Scientist: The target is the regulatory protein GemA from a Rhodospirillales bacterium: MQRNKLIAKIKVGAKNIRLVDDDYRDFLALHGGGKRSCKDMTDDQLKKVAAALDTKGAYPDVNQGGTGDDRPTDAQRRKLAALARDRDWDGLTDDRLIAFVKRTTGVEAMRFLTRAAMSDVITGLERWNGGAS

The starting design is a 69-residue minibinder: SLADMSIEELRAFFASPEGAPARDAFKRYLKENPEPGEPPLPENPSAEDFLEVLFNRRERYRREQRRRQ

Computed backbone of the complex, before any changes:
């Protein structure tokens, strides 16, 4: 992968999970060999940062092999991950989010959500987050 | 103190022999004060394992502070 595309992927991923300011710089230093800027990293360090972001749910899967018209969009997945992190949950894999999904839609796992069901989950979590402040 | 150290300073400190008592104390503290969703530490945690926990706790705290503004 070209270096510039890898740096762009990192910046997009950090934005997707609302990793901002000092938290972004600390994340880069943690996973990128102590570097606080992508410009100072080797390609291998950049790959490690991108992999760590992926582990935190920064790059939700898009089904490449299916007839995926009824699957959630990338925008929906990113929005839900951000809403989960606003509650101090661990993104899309957090058991509390999965329980909320089951309660809201009856769907047993995140991978089974349709676009419409995801919209219901997002709306429900937005109401809950907005009412809790 | 650990709260004021950068990630780079923490990495060097936890990797050094001088940091070994702090690693042992922090390992004990984490066992006594678990947070939901944190993976358990391995039996012989590396400096990276401690830094991951510290980063996640700091990030959670800062996110909470921003939300309350």
């Amino acid at each position: 992968m070209q270096r510039n595309k890898l740096i762009a992927k990192i910046k997009v991923g950090a934005k997707n999970i609302r990793l901002v300011d000092d938290d972004y710089r600390d994340f880069l230093a943690l996973h990128g060999g102590g570097k606080r800027s992508c410009k100072d990293m080797t390609d291998d360090q950049l790959k490690k940062v991108a992999a760590a972001l992926d582990t935190k749910g920064a790059y939700p899967d898009v089904n490449q092999g299916g007839t995926g018209d009824d699957r959630p969009t990338d925008a929906q997945r990113r929005k839900l991950a951000a809403l989960a992190r606003d509650r101090d949950w661990d993104g899309l894999t957090d058991d509390r989010l999965i329980a909320f999904v089951k309660r809201t839609t009856g769907v047993e796992a995140m991978r089974f959500l349709t676009r419409a069901a995801m919209s219901d989950v997002i709306t429900g979590l937005e109401r809950w987050n907005g009412g809790a402040s | 103190s650990l709260a004021d150290m950068s990630i780079e300073e923490l990495r060097a400190f936890f990797a050094s022999p001088e940091g070994a008592p702090a690693r042992d104390a922090f390992k004990r503290y984490l066992k006594e004060n678990p947070e939901p969703g944190e993976p358990p530490l391995p039996e012989n945690p590396s400096a990276e394992d401690f830094l991951e926990v510290l980063f996640n706790r700091r990030e959670r705290y800062r996110r909470e502070q921003r939300r309350r503004q």

How does it sit?

Colleague: Nothing here is measured in a lab: the structures are predicted, and each effect is called from a model's assessment of the interface. The binder's first and third helices meet a target helix, with binder Ile7, Leu51 and Phe55 gathered around target Leu30. Further along the third helix, binder arginines pair with target Asp23, Asp26 and Asp88. This design is our baseline until something beats it.

Scientist: The first step makes two binder mutations, Leu51Phe and Arg62Leu. Leu51 rests on target Leu30, and Arg62 forms salt bridges with target Asp23 and Asp26. Do they do anything to binding?

Colleague: Yes, they are predicted to weaken it greatly, leaving no reliable pose. Leucine cannot pair with aspartates, and phenylalanine may crowd the contact, though either mutation could be responsible.

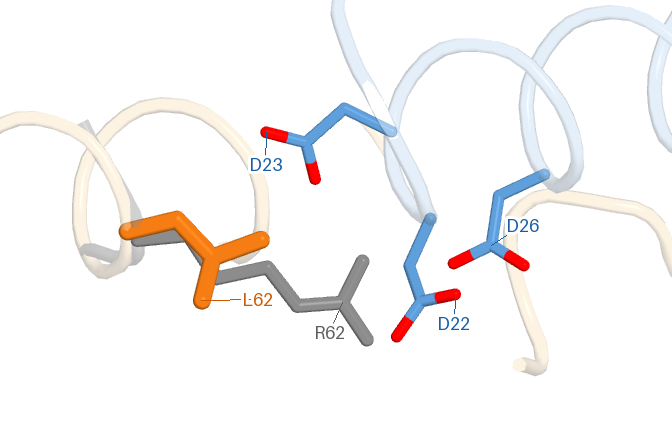
Arg62Leu overlaid near target Asp23 and Asp26, with the old side chain gray, the new one orange and target residues blue. Throughout, dashed lines are the polar contacts of just the one model drawn; some don't hold up in repeat predictions, and the text doesn't count them.

Scientist: Next come Arg62Glu and Arg66Tyr. Both arginines pair with target Asp23, and Arg66 also touches target Val20. How is the favourability of binding affected?

Colleague: It drops steeply in the prediction, and the placement becomes uncertain. Trading two positive charges for a negative one beside an acidic patch probably turns attraction into repulsion.

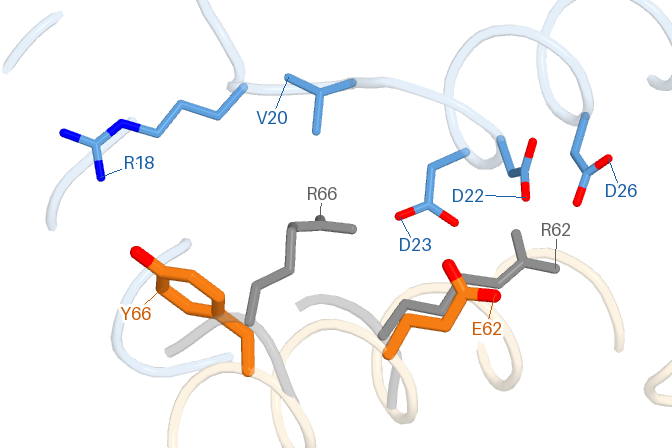
Arg62Glu and Arg66Tyr overlaid near target Val20, Asp23 and Asp26.

Scientist: Take Phe55Trp with Arg63Val. Phe55 lies against target Asp23, Asp26, Phe27 and Leu30, while Arg63 sits near a like charge, target Arg85. Is this an improvement?

Colleague: No, a large predicted regression, with no dependable pose. Tryptophan may be too bulky for the space phenylalanine fills, but the valine's effect cannot be separated out.

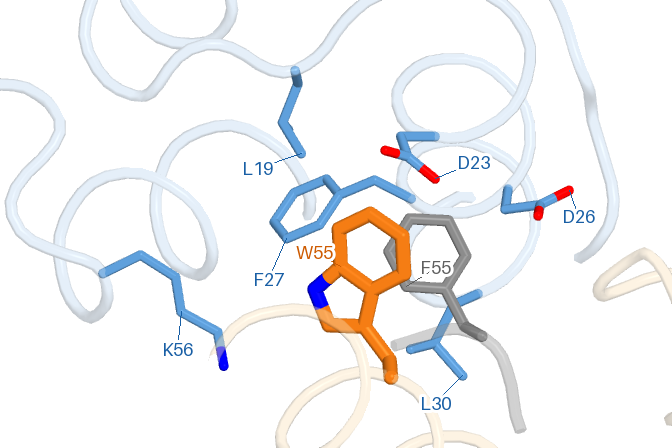
Phe55Trp beside target Asp26, Phe27 and Leu30.

Scientist: Now Glu52Phe, Phe55Thr and Glu59Tyr. Besides central Phe55, that changes Glu52, which grazes target Leu30, His31 and Lys56, and Glu59, which presses against the like charge of target Asp23. Would this outcompete the baseline?

Colleague: No, it is expected to lose badly, and no clear complex emerges. Small, polar threonine probably leaves much of the ring's hydrophobic footprint uncovered.

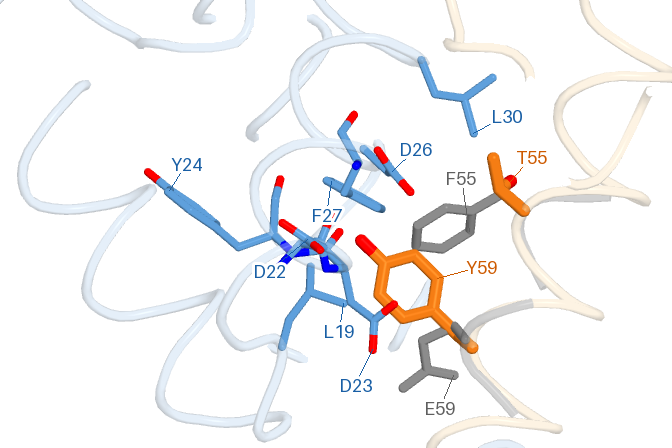
Glu59Tyr and Phe55Thr overlaid near target Asp23, Phe27 and Leu30.

Scientist: What about Ile7Arg, Arg11Tyr, Leu51Ala and Glu52His? Ile7 touches target Asp26, Ala29 and Leu30, and Arg11 hydrogen-bonds to the backbone of the latter two. Leu51 and, faintly, Glu52 also meet target Leu30. Does binding change?

Colleague: Yes, modelled binding is far weaker, without a settled pose. Putting a charge at 7 and shortening 51 could strip the nonpolar cover from target Leu30, though four simultaneous mutations obscure the cause.

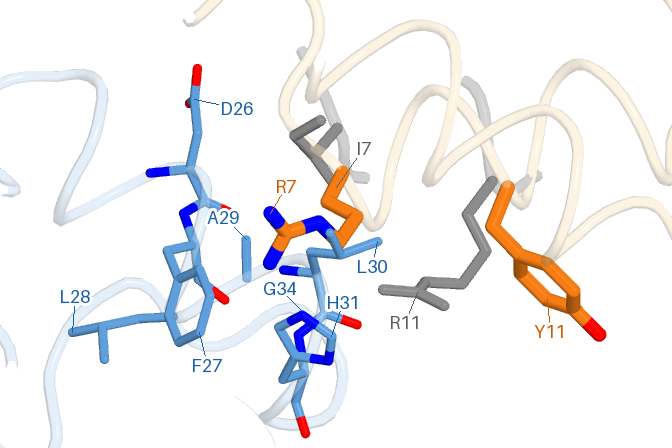
Ile7Arg and Arg11Tyr overlaid near target Asp26, Ala29 and Leu30.

Scientist: Then Arg11Lys, Pro36Val and Arg60Met. Arg11 has those backbone bonds, loop residue Pro36 brushes target Arg96, and Arg60 brushes target Asp88. What happens to favourability?

Colleague: It is computed to fall sharply, and the binder has no convincing placement. The contacts don't explain so large a loss; replacing proline might alter the loop's shape.

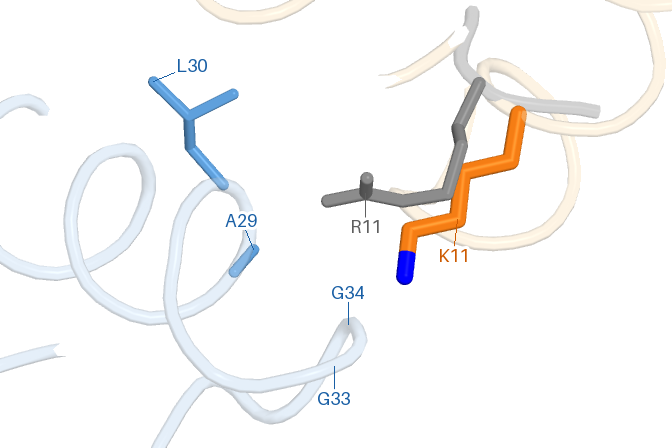
Arg11Lys overlaid near target Ala29 and Leu30.

Scientist: Consider Glu8Gln, Leu51Pro and Arg67Gln. Glu8 touches target Gly34, Leu51 touches target Leu30, and Arg67 bonds to the target's Asp86 backbone and Asp88 side chain. Is binding improved?

Colleague: No, it is predicted to be much worse, with no trustworthy pose. Proline lacks the backbone hydrogen a helix needs, so it may distort the third helix.

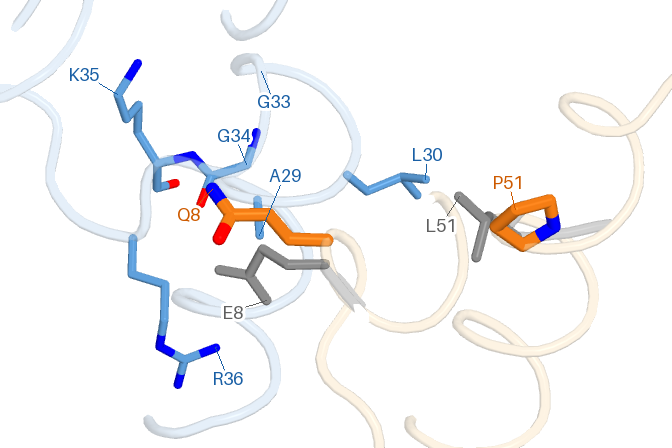
Glu8Gln and Leu51Pro overlaid near target Leu30 and Gly34.

Scientist: Next are Glu48Ala, Glu52Arg, Arg63Glu and Arg67Gln. Both glutamates skim target Leu30, Arg63 neighbours target Arg85, and Arg67 pairs with target Asp88. Would this beat the baseline?

Colleague: No, it would plausibly lose by a wide margin, and the model cannot place it firmly. Glutamate at 63 might suit target Arg85, but target Asp86 and Asp88 are nearby and could repel it.

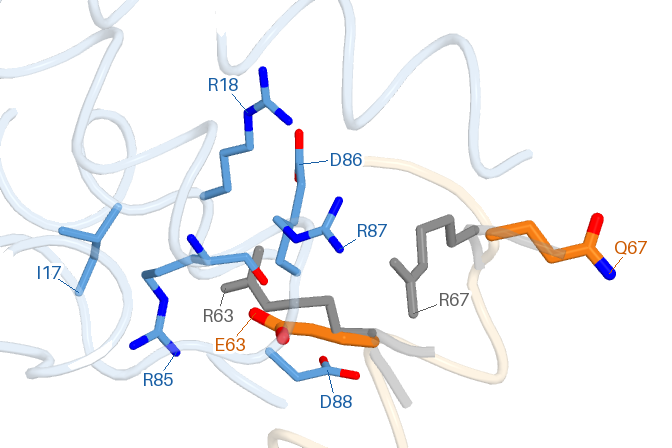
Arg63Glu and Arg67Gln overlaid near target Arg85, Asp86 and Asp88.

Scientist: Now Arg11Gln, Glu59Trp, Arg62Tyr and Arg63Asp. The old residues meet, respectively, the target's backbone around Leu30, its Asp23, its Asp23 and Asp26, and its Arg85. Any effect on binding?

Colleague: Yes, a severe predicted weakening, with the pose unresolved. Losing Arg62's salt bridges is again a suspect, and an added aspartate may suit this acidic surface poorly.

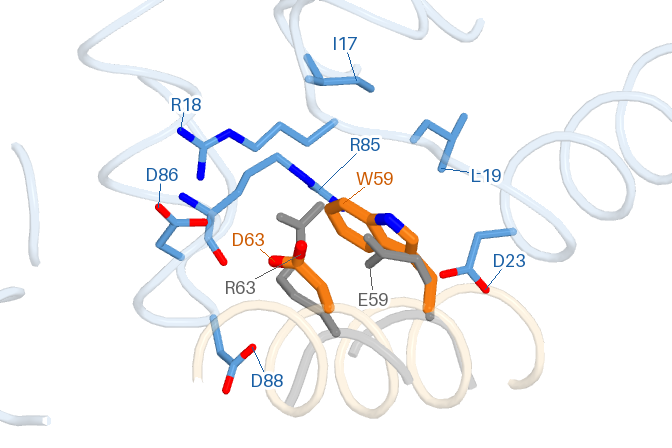
Glu59Trp and Arg63Asp overlaid near target Asp23 and Arg85.

Scientist: How does favourability respond to Glu8Thr, Glu52Ile, Glu59Asn and Arg66Leu? Glu8 meets target Gly34, Glu52 grazes target Leu30, and Glu59 and Arg66 both contact target Asp23.

Colleague: It goes far down in the model, which offers no firm pose. Asparagine should ease the repulsion at 59, but any benefit is hidden, and the contacts don't identify a culprit.

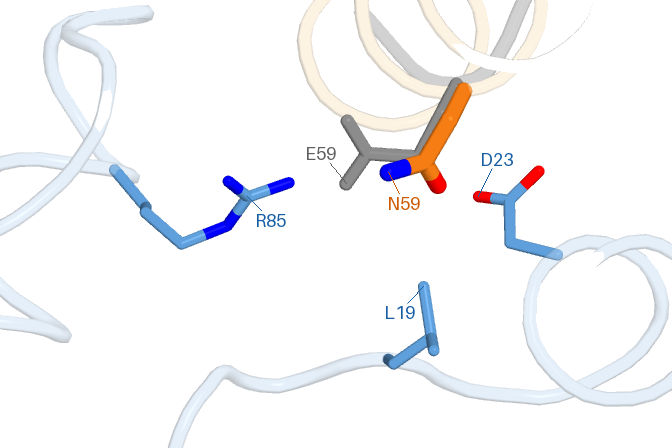
Glu59Asn overlaid near target Leu19 and Asp23.

Scientist: Take Ile7Leu, Glu59Phe and Arg63Ala. Ile7 lies on target Asp26, Ala29 and Leu30, while Glu59 and Arg63 face like charges, target Asp23 and Arg85. Is that an improvement?

Colleague: No, a plain predicted regression, in a shifted pose. Phe59 reaches target Arg18, Leu19 and Asp23, but Ala63 has no lasting contact and Leu7 keeps only target Asp26. Binder Glu8 loses its contact and Arg11 its backbone bonds, so loosening of the first helix probably outweighs the new packing.

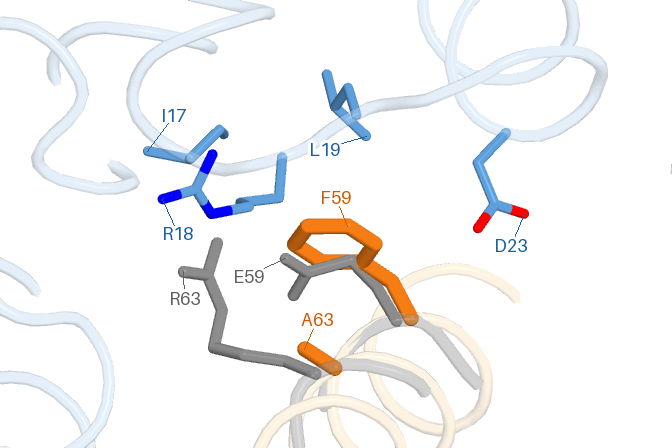
Glu59Phe and Arg63Ala near target Arg18, Leu19 and Asp23, with the old binder overlaid.

Scientist: Would Glu8Trp with Arg63Thr outcompete the baseline? Glu8 sits against target loop residue Gly34, and Arg63 near target Arg85.

Colleague: No, it is expected to trail far behind, with no credible placement. Tryptophan may crowd that loop, or Arg63 may help more than its like-charged neighbour suggests.

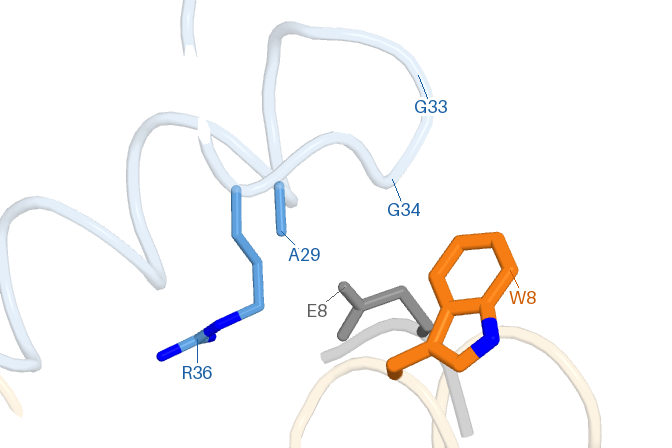
Glu8Trp overlaid near target Gly34 and Arg36.

Scientist: Next, Leu51Val, Arg62Trp and Arg63Gln, changing the contact with target Leu30, the bridges to target Asp23 and Asp26, and the charge near target Arg85. Do they affect binding?

Colleague: Yes, they weaken it greatly in the prediction, and the pose is uncertain. Valine has less reach than leucine, and tryptophan offers the aspartates no countercharge; both could contribute.

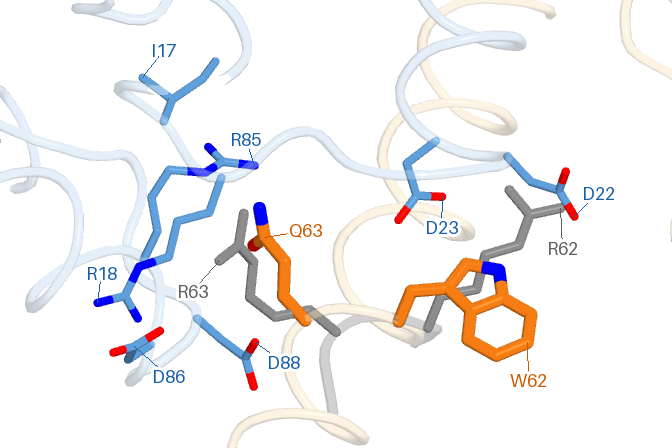
Arg62Trp and Arg63Gln overlaid near target Asp23 and Arg85.

Scientist: Then Phe55Tyr, Arg60His and Arg62Tyr. Phe55 nestles by target Phe27 and Leu30, Arg60 skims target Asp88, and Arg62 holds its two aspartates. How does favourability fare?

Colleague: Computed favourability falls heavily, with no well-defined complex. The hydroxyl at 55 may be awkward to bury, but losing Arg62 could be enough.

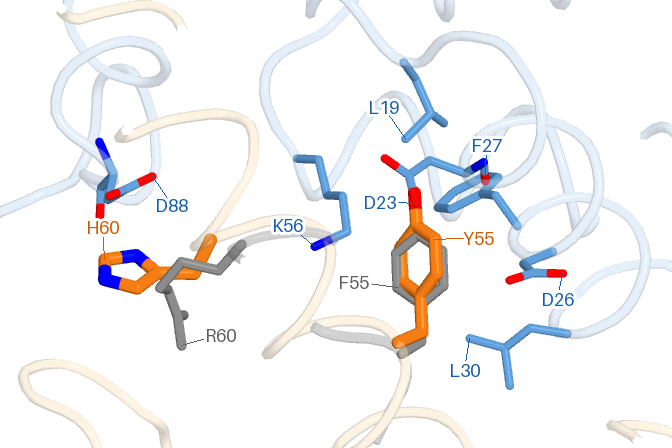
Phe55Tyr and Arg60His overlaid near target Phe27, Leu30 and Asp88.

Scientist: Consider Glu48Gln, Glu59Lys and Arg67Glu. Glu48 grazes target Leu30, Glu59 sits against target Asp23, and Arg67 bonds to target Asp86 and Asp88. Does binding improve?

Colleague: Yes, a plain predicted improvement, and all three carry into the new baseline. The pose shifts: Gln48 hydrogen-bonds to the target's Leu30 backbone, Lys59 lies on target Leu19 and Asp23, and Glu67 has no steady partner. Binder Glu52 and Arg62 gain packing on target Leu30 and Asp22 respectively, while Asn56 loses a hydrogen bond and Arg66 its salt bridge. Reversing the charge beside target Asp23 and adding an amide donor at 48 probably help, though neither is isolated.

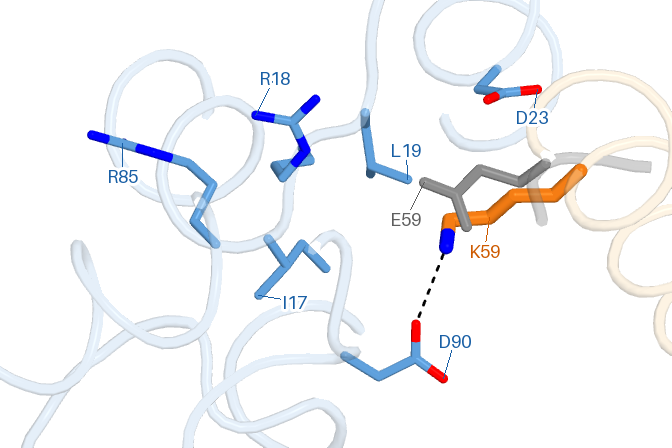
Glu59Lys beside target Leu19, Asp23 and Asp90.

Scientist: On that baseline come Ile7Met and Arg11Tyr. Ile7 touches target Asp26, Ala29 and Leu30, and Arg11 bonds to the backbone there. Would this outcompete it?

Colleague: Yes, it is predicted to come out ahead, and both join the baseline. Met7 keeps target Asp26 and Leu30, while Tyr11 lies on target Gly33 and Gly34. Elsewhere, binder Arg63 gains a salt bridge to target Asp90, as Phe55 leaves target Asp23 and Lys59 leaves target Leu19. Glycines expose flat backbone, which plausibly suits a ring. Arg11Tyr also appeared in the fifth step, so that loss probably reflected its companions or the earlier design.

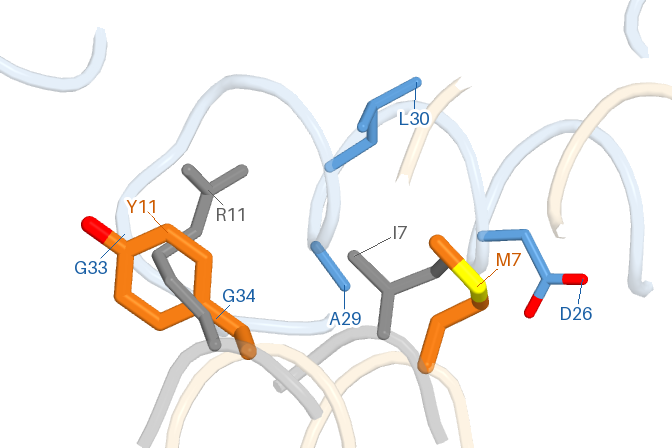
Ile7Met and Arg11Tyr near target Leu30, Gly33 and Gly34, with the old binder overlaid.

Scientist: Now Ala12Val, Ala15Asn, Pro39Leu and Leu54Val. Loop residue Pro39 currently rests on target Arg96, and the others have no regular target contact. Do they do anything to binding?

Colleague: Yes, they plainly strengthen predicted binding, and all four enter the baseline. Leu39 spans target Arg96, Ala99, Arg103 and Trp128, while the other three stay out of contact. Binder Asn56 gains target Arg96, Glu8 leaves target Gly34, and Glu52 nears the like charge of target Asp95. Leucine's reach across a second patch is the likeliest explanation, though the others could act through the fold.

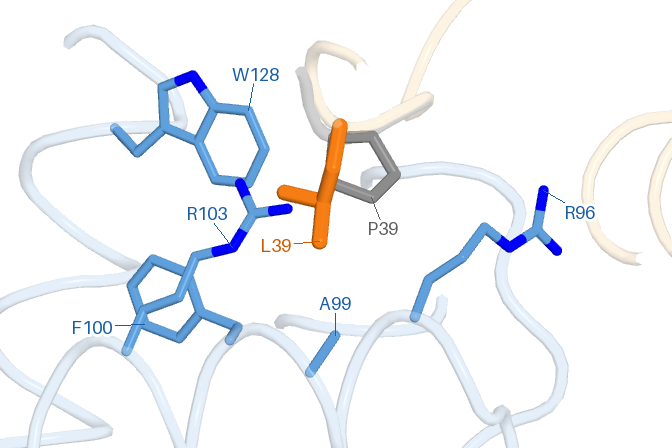
Pro39Leu among target Arg96, Ala99, Arg103 and Trp128.

Scientist: Take Tyr11Glu, Glu38Tyr, Gln48Arg and Arg66Phe. Tyr11 covers the target's glycines, and Gln48 bonds to its Leu30 backbone. Glu38 just brushes target Trp128, and Arg66 target Asp23. How is favourability affected?

Colleague: It is predicted to plunge, with no reliable pose, so the baseline stays. Giving up both the ring and the amide probably undoes useful contacts, but the blame cannot be divided.

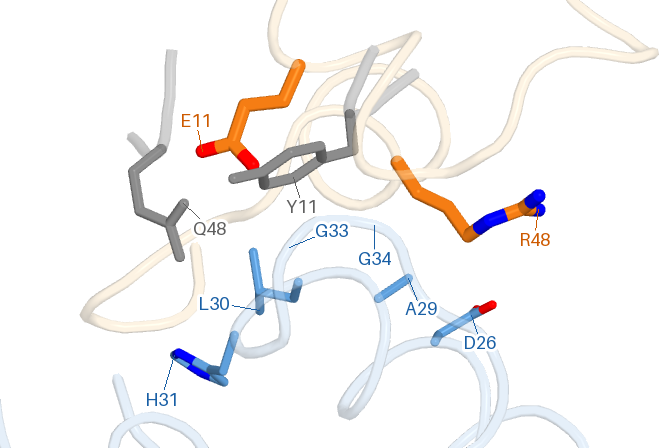
Tyr11Glu and Gln48Arg overlaid near target Leu30, Gly33 and Gly34.

Scientist: Which design is best overall?

Colleague: The one from the seventeenth step, with a confidently modelled interface and far better predicted binding than the start: SLADMSMEELYVFFNSPEGAPARDAFKRYLKENPEPGELPLPENPSAQDFLEVVFNRRKRYRREQRERQ

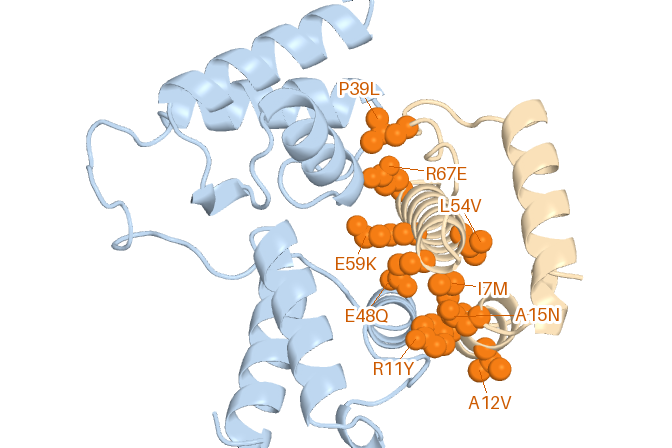
The final complex, with the target pale blue, the binder pale orange and side chains changed from the start as orange spheres.

Scientist: So what does this target want from a binder?

Colleague: The predictions favor nonpolar cover around target Phe27 and Leu30, from binder Phe55 and Met7, with leucine retained at 51. They favor an aromatic ring at 11 over the target's glycine loop, an amide at 48 for its Leu30 backbone, and a hydrophobic side chain at 39 reaching toward its Trp128.

They also favor positive charge along the third helix. In the final model, binder Arg62 pairs with target Asp23 and Asp26, while Lys59, Arg60 and Arg63 engage target Asp88 and Asp90 between them. The arginine at 67 appears dispensable.

They argue against resizing 51 or 55, putting proline within that helix, removing the arginine at 62 or 63, and placing acids at 59, 62 or 63. Every mutation came with others, so these preferences remain inferences.